A lone tryptophan marks a stretch of strand in the target, a DUF2642 domain-containing protein from Paenibacillaceae. Around it lie aliphatic side chains, an acidic loop and several arginines and lysines.

Target sequence: MITDEQLDLYRVESTFLRVIRDVNPTNDVRGIVVAWDDDSVLIRKKNRRVVKLSRHYVYQLYSEERPPEYMLPQEPVEPDGVSDDTE

Starting antibody Fv: VH: QVQLQQSGPRLVRPSQTLSLTCAISGDSISTKGYDWSWIRQSPSRGLEWLGRTAAESFSINKYAVSVESRITVNPDTSRNQFTLQLNSVTPEDTALYYCARENGSDTGQLGFNYWGQGTLVTVSS VL: QSALTQPASVSGSPGQSITISCTGTSSDTVRLDLLHWYQQHPDKAPKVLLYEVDIRGSGVSSRFSGSKSGNTASLTISGLQAEDQADYHCQSLERGIYTVFGGGTKLTVL

This is the structural model for those sequences.
């Protein structure tokens, strides 16, 4: 669970985040931290809307790749590659 | 189509526990992104948020500082309802009590978009 | 601690425009950009009127509009009608995501 210290840093710097809810990337929320408590975080999206999200979700920099455990299991493997080294 | 239906006693004696139930139809208490709250209204304090239970998490419920030592809000997923228990009531707890759904999903706006019909609870000897 | 302050009452005549204010006591702890307005007729539950300052709820007339400036949010009702006579409540978040309501404003249409 993301810490108060990290959330405050993100809020102060207006860091643009990806919030991952499940393996489906269309369910990601993107935006900046505006407020939180011990179980929830409020994220302002680019369209000005603010959504209340679980603090247990994954909060990462938008520039980072999704963690492997949150990737959809369906990408064609190349004939020569080892798939577990790519993400 | 979503409806919140309240039930519970309207008269409670001082020092006893006030208990109310909010039954949900047209929606599920377990739907992700929604929180379920109790709010009361009195002439002296207006609308006062008391606390909430989180629909998608078993984490800590949240309670207003003014009542946090006396309040419990419990979900009952099998009956699709949630309850308020307020211990050690005094006449100052006399109010019109509402349950309400707070929309925290990313498909709508924040705010309390569905309310129960209200239950006037009198705390008196 | 911060709270939301509303005037106790406001009045106007049919056809006029009126404004109801909602002022936070501390701008650092009350989120005015997340402030909602609710309309409440006698013996009825509140109904959301405006979300997040200025987004009208479903079926809400364009006669209702919202704004904010500094530490004050405002609900404006233009073309005042008899059915607008009701209580109006503002609501936002305090100290993170704790819910806070204003004291409410009774609107009388004379």
């Amino acid at each position: 669970m993301i810490t108060d210290e990290q959330l405050d840093l993100y809020r102060v710097e207006s860091t643009f985040l990806r919030v991952i809810r499940d393996v489906n990337p269309t369910n990601d929320v993107r935006g900046i931290v505006v407020a939180w408590d011990d179980d929830s975080v409020l994220i302002r999206k680019k369209n000005r809307r603010v959504v209340k999200l679980s603090r247990h979700y994954v909060y990462q920099l938008y520039s980072e790749e999704r963690p492997p455990e949150y990737m959809l299991p369906q990408e064609p493997v190349e004939p020569d590659g080892v798939s577990d080294d790519t993400e | 189509q979503v409806q919140l239906q309240q039930s519970g006693p309207r008269l409670v004696r001082p020092s006893q526990t006030l208990s109310l139930t909010c039954a949900i139809s047209g929606d599920s208490i377990s739907t992700k992104g929604y929180d379920w709250s109790w709010i009361r209204q009195s002439p002296s304090r207006g609308l006062e948020w008391l606390g909430r239970t989180a629909a998608e998490s078993f984490s800590i419920n949240k309670y207003a500082v003014s009542v946090e030592s006396r309040i419990t809000v419990n979900p009952d997923t099998s009956r699709n309802q949630f309850t308020l228990q307020l211990n050690s009531v005094t006449p100052e707890d006399t109010a019109l009590y509402y349950c309400a759904r707070e929309n925290g999903s990313d498909t709508g706006q924040l705010g309390f978009n569905y309310w129960g019909q209200g239950t006037l609870v009198t705390v008196s000897s | 601690q911060s709270a939301l302050t509303q005037p106790a009452s406001v009045s106007g005549s049919p056809g006029q425009s009126i404004t109801i204010s909602c002022t936070g006591t501390s701008s650092d702890t009350v989120r005015l950009d997340l402030l909602h307005w609710y309309q409440q007729h006698p013996d009825k539950a509140p109904k959301v009127l405006l979300y997040e300052v200025d987004i009208r709820g479903s079926g809400v007339s364009s006669r209702f509009s919202g704004s904010k400036s500094g530490n004050t949010a405002s609900l404006t009702i233009s073309g005042l009608q008899a059915e607008d006579q009701a209580d109006y409540h503002c609501q936002s978040l305090e100290r993170g995501i704790y819910t806070v309501f204003g004291g409410g404003t009774k609107l009388t249409v004379l």

Every structure and outcome here is a computed prediction, untested by experiment. Numbering runs sequentially along each chain, with no antibody scheme, and residues without a heavy-chain or light-chain label belong to the target. Each trial is made from, and compared with, the best design so far, called the parent.

## Trial 1

Q: Light-chain Asp54 lies in CDR-L2, and its contacts are unknown because the starting design cannot be placed reliably on the target. What does D54W do?

A: The predicted effect is negative. The tryptophan variant has no reliable placement either, so contacts cannot explain the result.

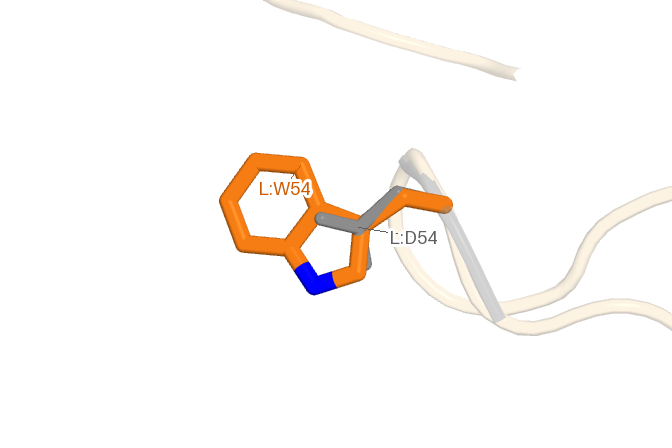
Light-chain D54W is shown with the old side chain gray and the new one orange; target residues, blue elsewhere, are too distant to appear. In every panel, a dashed line is a polar contact in that particular model; the text follows the consensus of the predictions, so the two can differ.

## Trial 2

Q: Light-chain Arg31, in CDR-L1, likewise has no assignable contacts. How does R31L fare?

A: It is predicted to bind far better and becomes the parent. The antibody now adopts a defined position, with light-chain Leu31 just brushing Val34 and Ala35. So little contact suggests that the benefit may come from removing a positive charge near a site rich in basic residues.

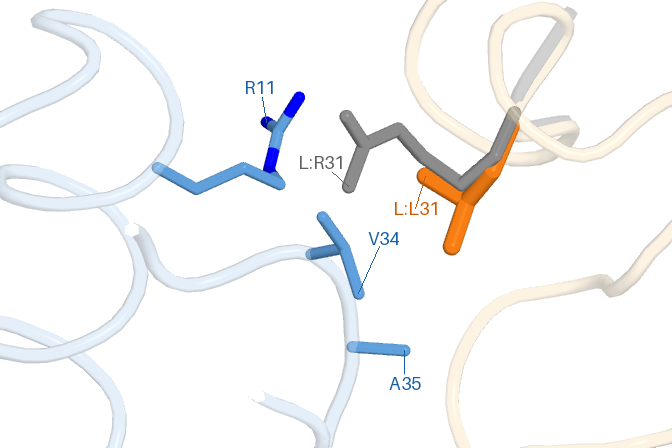
Light-chain R31L is shown with target Arg11, Val34 and Ala35.

## Trial 3

Q: Heavy-chain Gly104 in CDR-H3 makes no consistent contact, and light-chain Ile55 in CDR-L2 grazes Arg48. What follows from heavy-chain G104F with light-chain I55E?

A: The pair is expected to enhance affinity, and both changes are kept. The phenylalanine rests against Leu42 and Val50, while the glutamate lies along Arg48 and forms a salt bridge with it. Light-chain Glu52 also settles against Arg48, though heavy-chain Asp106 leaves Val51. Covering a hydrophobic patch and pairing a charge could both help, but their shares cannot be separated.

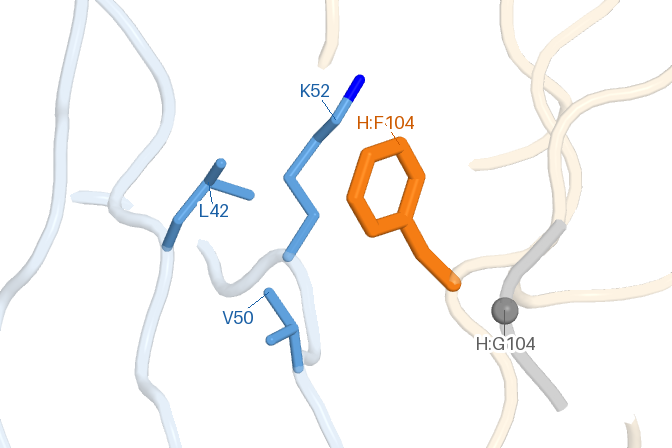
Heavy-chain G104F is shown with target Leu42, Val50 and Lys52.

## Trial 4

Q: Heavy-chain Ile60 in CDR-H2 sits against Asp39, and heavy-chain Phe104 covers Leu42 and Val50. What is the effect of I60Y/F104L?

A: This variant is predicted to bind worse, so the parent stays. The tyrosine contacts Asp37 and Asp39. The leucine meets Lys52, with a hydrogen bond between their backbones, but gives up Leu42 and Val50. Heavy-chain Leu110 also loses Val50, and light-chain Glu52 loses its Arg44 salt bridge and Arg48 hydrogen bond. Uncovering the hydrophobic patch is a plausible cost, although the tyrosine may contribute.

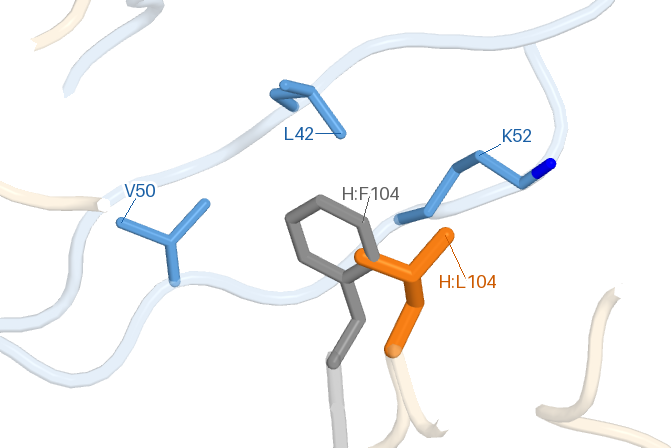
Heavy-chain F104L appears beside target Leu42, Val50 and Lys52.

## Trial 5

Q: Heavy-chain Ser59 in CDR-H2 forms a hydrogen bond with Lys52. What happens when S59D puts a negative charge there?

A: The predicted effect is strongly negative, and the change is dropped. The antibody no longer has a dependable position on the target. Aspartate could in principle pair with the lysine, but Asp37 and Asp39 belong to the same site and may repel it. There are no modelled contacts to confirm this.

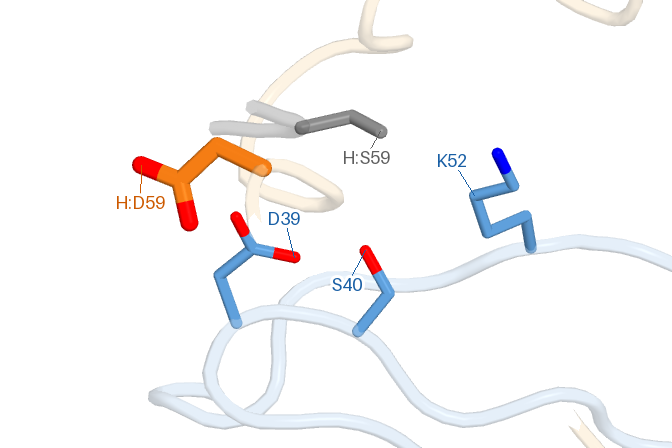
Heavy-chain S59D is shown with target Asp39, Ser40 and Lys52.

## Trial 6

Q: Heavy-chain Ile60 touches Asp39, and heavy-chain Gly108 in CDR-H3 has a backbone hydrogen bond with Arg49. How does I60K/G108Q compare?

A: It is predicted to bind better, and both changes carry forward. The lysine makes a backbone hydrogen bond with Asp39, whereas the glutamine only skims Arg49. Heavy-chain Phe104 trades its Val50 contact for a backbone bond with Lys52, and heavy-chain Asp106 trades its Arg49 bond for contact with Val51. At Arg44, light-chain Leu34 gains contact as light-chain Asp33 loses a salt bridge. A positive side chain probably suits the acidic loop, but neither change is tested alone.

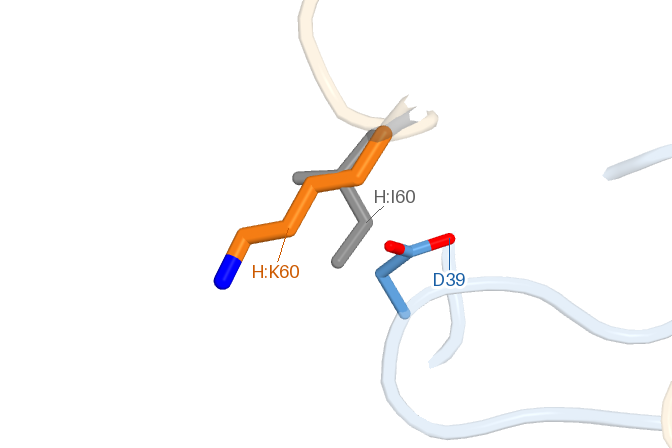
Heavy-chain I60K appears beside target Asp39.

## Trial 7

Q: Heavy-chain Asp35 in CDR-H1 forms a salt bridge with Lys52, and heavy-chain Leu110 in CDR-H3 leans on Val50. What comes of D35N/L110I?

A: The pair is expected to reduce affinity sharply and is discarded. No trustworthy arrangement of the complex remains. Asparagine removes the charge that pairs with Lys52, and isoleucine branches closer to the backbone, which may spoil the fit at Val50. Either modest change, or both, could be responsible.

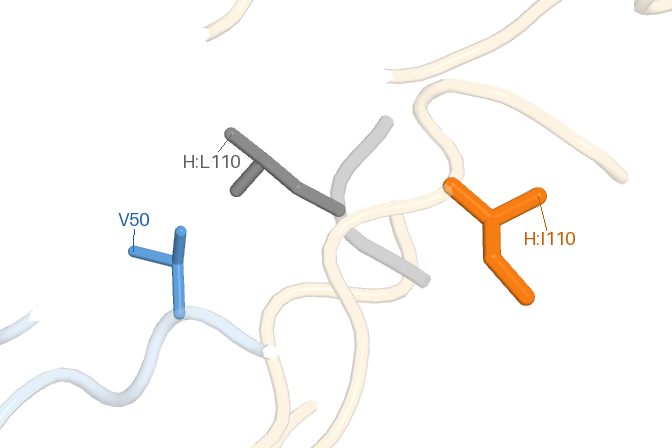
Heavy-chain L110I is shown with target Val50.

## Trial 8

Q: Light-chain Asp33 in CDR-L1 grazes Arg44, while light-chain Ile97 in CDR-L3 nestles among Ala35, Trp36, Asp37, Ser40 and Leu42. What does D33A/I97R do?

A: Predicted binding is about the same, and the parent is retained. The alanine still grazes Arg44. The arginine keeps Leu42, bonds backbone to backbone with Trp36 and forms a salt bridge with Asp37, but approaches the like charge of Lys52. Heavy-chain Arg52 replaces heavy-chain Lys62 at Asp37. Target Lys52 loses heavy-chain Ser59 but gains heavy-chain Tyr34 and Glu56. These gains and losses appear to cancel.

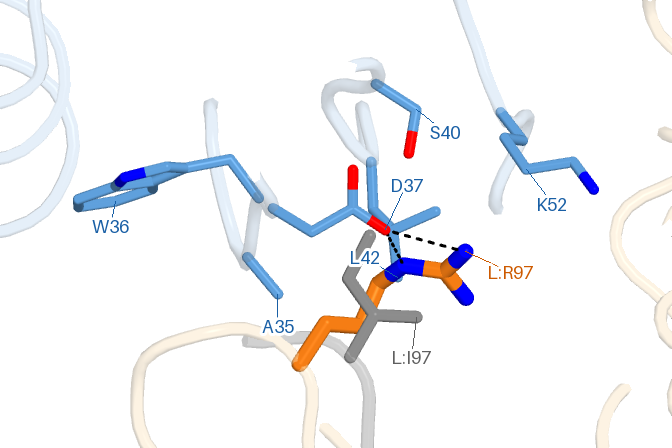
Light-chain I97R is shown among target Ala35, Trp36, Asp37, Ser40, Leu42 and Lys52.

## Trial 9

Q: Heavy-chain Asp106 in CDR-H3 contacts Val51 and forms a salt bridge with Lys45; light-chain Leu93 in CDR-L3 just reaches Leu42. How does heavy-chain D106Y with light-chain L93Q fare?

A: The predicted effect is negative, and neither change is kept. The tyrosine lies against Arg49 and Val51, leaving Lys45, and the glutamine has no lasting contact. Heavy-chain Phe104 loses its backbone bond with Lys52, while CDR-L1 contacts rearrange around Arg44. The missing Lys45 salt bridge is a likely cost, though the glutamine could also matter.

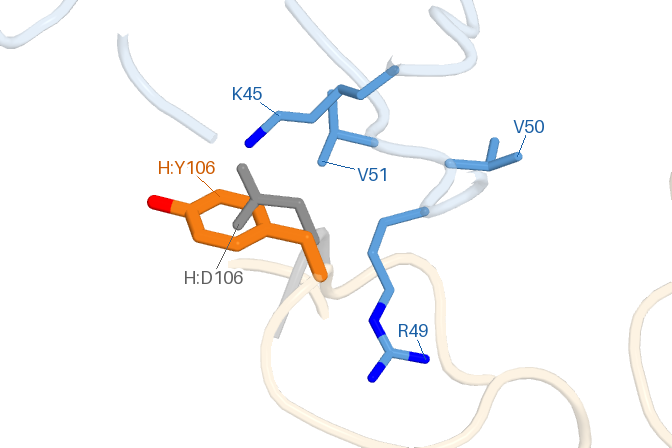
Heavy-chain D106Y appears with target Lys45, Arg49, Val50 and Val51.

## Trial 10

Q: Light-chain Glu94 in CDR-L3 has no persistent contact with the target. What is expected from E94T?

A: The change is expected to enhance affinity and joins the parent. The threonine touches Ala35 only lightly, and the backbone hydrogen bond with Trp36 passes from light-chain Gly96 to light-chain Arg95. The benefit may therefore be indirect, arising from how the loop lines up with the target strand.

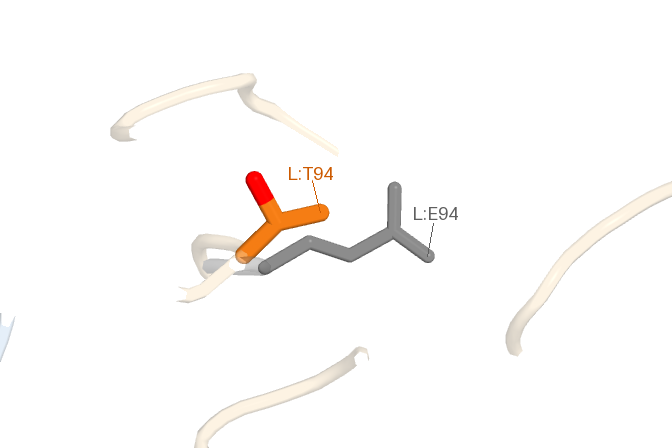
Light-chain E94T is shown with no target residue near enough to draw.

## Trial 11

Q: Light-chain Tyr51, a framework residue, makes glancing contact with Arg48. What does Y51M do?

A: The predicted effect is neutral, so the tyrosine stays. The methionine makes no regular contact, while light-chain Glu55 picks up a salt bridge with Arg48. The aromatic ring seems to contribute little directly.

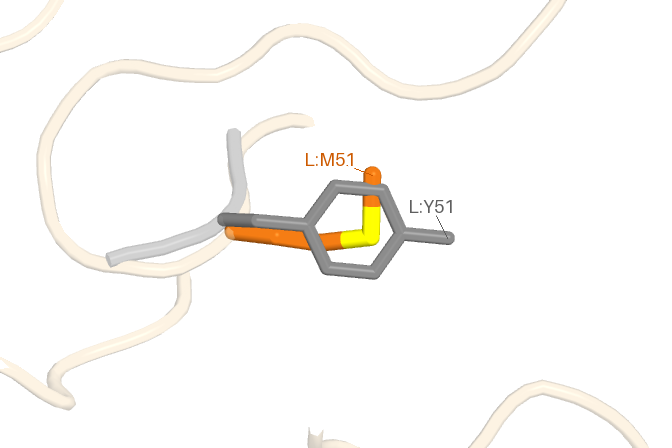
Light-chain Y51M is shown with no target residue in drawing range.

## Trial 12

Q: Heavy-chain Lys60 touches Asp39 and makes a backbone hydrogen bond with it. Heavy-chain Phe104 rests on Leu42 and Lys52, bonding to the latter's backbone. What results from K60Y/F104W?

A: The variant is predicted to bind far worse and is set aside. The tyrosine contacts Asp39 and hydrogen-bonds to Asp37. The tryptophan keeps both neighbours but loses the backbone bond. Heavy-chain Phe58 comes away from Lys52, Leu53 and Ser54, and heavy-chain Arg52 nears the like charge of target Lys52. The larger rings may displace CDR-H2, and losing a positive charge by the acidic loop may add to the cost.

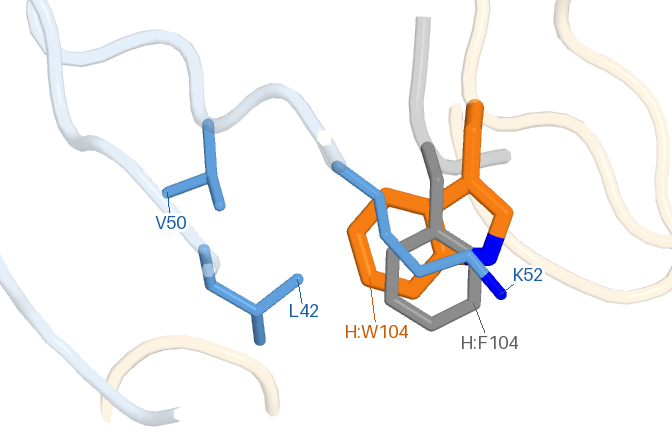
Heavy-chain F104W is shown with target Leu42, Val50 and Lys52.

## Trial 13

Q: Heavy-chain Gln109 in CDR-H3 lies against Arg49. How does Q109R compare?

A: Expected affinity is essentially unchanged, and the parent stands. The arginine keeps the contact despite the like charges. Light-chain Glu55 switches its salt bridge from Arg49 to Arg48, which light-chain Glu52 also engages. This adjustment may offset the repulsion.

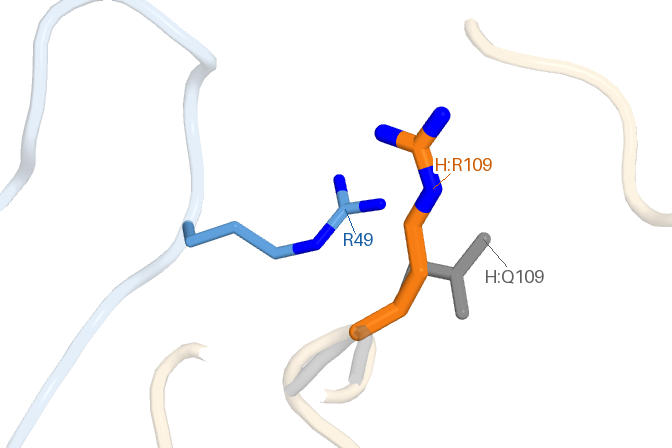
Heavy-chain Q109R appears beside target Arg49.

## Trial 14

Q: Heavy-chain Lys60 has its backbone hydrogen bond with Asp39, and light-chain Asp33 skims Arg44. What follows from heavy-chain K60N with light-chain D33Y?

A: Together they are expected to reduce affinity greatly, and neither is adopted. The asparagine still hydrogen-bonds to Asp39, and the tyrosine presses against Val34 and Arg44. Despite some gains at Arg49 and Val50, heavy-chain Phe58, Asp106 and Leu110 lose their packing with target Lys52, Lys45 and Val50, respectively. The lost charge or the added bulk may shift the heavy chain.

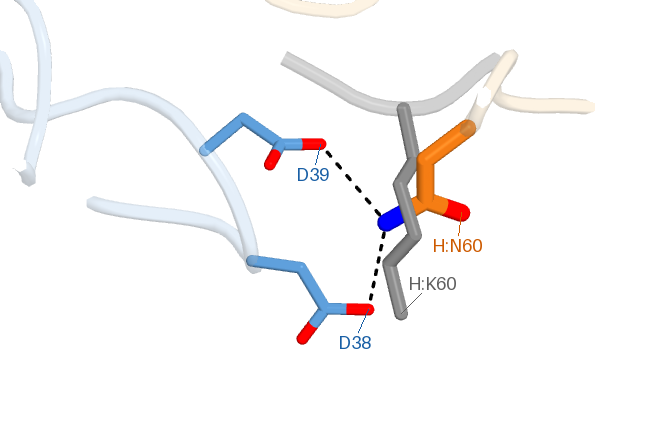
Heavy-chain K60N is shown with target Asp38 and Asp39.

## Trial 15

Q: Heavy-chain Phe58 in CDR-H2 spans Lys52, Leu53 and Ser54, and heavy-chain Gln108 brushes Arg49. What does F58W/Q108S do?

A: The variant is predicted to bind about as well as the parent, which is kept. The tryptophan holds the same contacts and adds Ser40, while the serine remains marginal at Arg49. This surface apparently accommodates either aromatic ring.

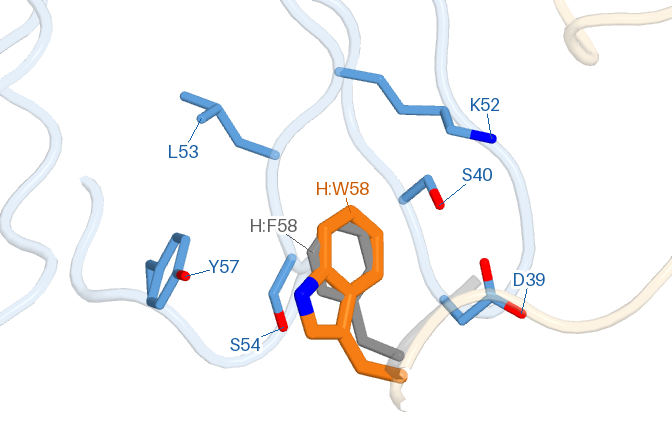
Heavy-chain F58W is shown with target Asp39, Ser40, Lys52, Leu53, Ser54 and Tyr57.

## What the target wants

The best design overall comes from trial 10, combining heavy-chain I60K/G104F/G108Q with light-chain R31L/I55E/E94T. It is predicted to bind far better than the start, with a confidently modelled interface.

Final sequence: VH: QVQLQQSGPRLVRPSQTLSLTCAISGDSISTKGYDWSWIRQSPSRGLEWLGRTAAESFSKNKYAVSVESRITVNPDTSRNQFTLQLNSVTPEDTALYYCARENFSDTQQLGFNYWGQGTLVTVSS VL: QSALTQPASVSGSPGQSITISCTGTSSDTVLLDLLHWYQQHPDKAPKVLLYEVDERGSGVSSRFSGSKSGNTASLTISGLQAEDQADYHCQSLTRGIYTVFGGGTKLTVL

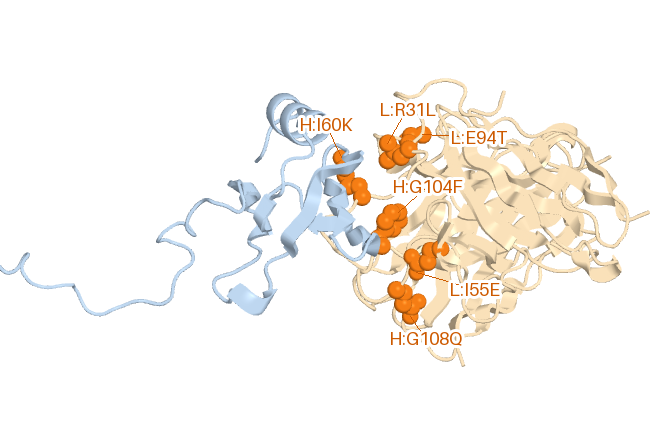
The whole final complex shows the target in pale blue and the binder in pale orange, with side chains that differ from the start as orange spheres.

The predictions favor hydrophobic cover over the target's strands. Heavy-chain Phe104 lies on Leu42 and Lys52, heavy-chain Leu110 on Val50, and an aromatic at heavy-chain 58 across Lys52 to Ser54. Light-chain Ile97 fills the area around Trp36, though arginine is tolerated there in a paired change. Backbone hydrogen bonds join heavy-chain Phe104 to Lys52 and light-chain Arg95 to Trp36.

Around this core, they favor complementary charges. Heavy-chain Asp35 and the neutral heavy-chain Ser59 hold Lys52, and heavy-chain Asp106 pairs with Lys45. Light-chain Glu52, Asp54 and Glu55 meet target Arg44, Arg48 and Arg49, while heavy-chain Lys60 and Lys62 face the acidic loop. At the margins, leucine is preferred to arginine at light-chain 31, and threonine to glutamate at light-chain 94.

The predictions disfavor aspartate at heavy-chain 59 and tryptophan at light-chain 54. Less certainly, because the evidence comes from paired changes, they also disfavor removing the acids at heavy-chain 35 and 106, putting tyrosine or asparagine at heavy-chain 60, and replacing heavy-chain Phe104 with leucine or tryptophan.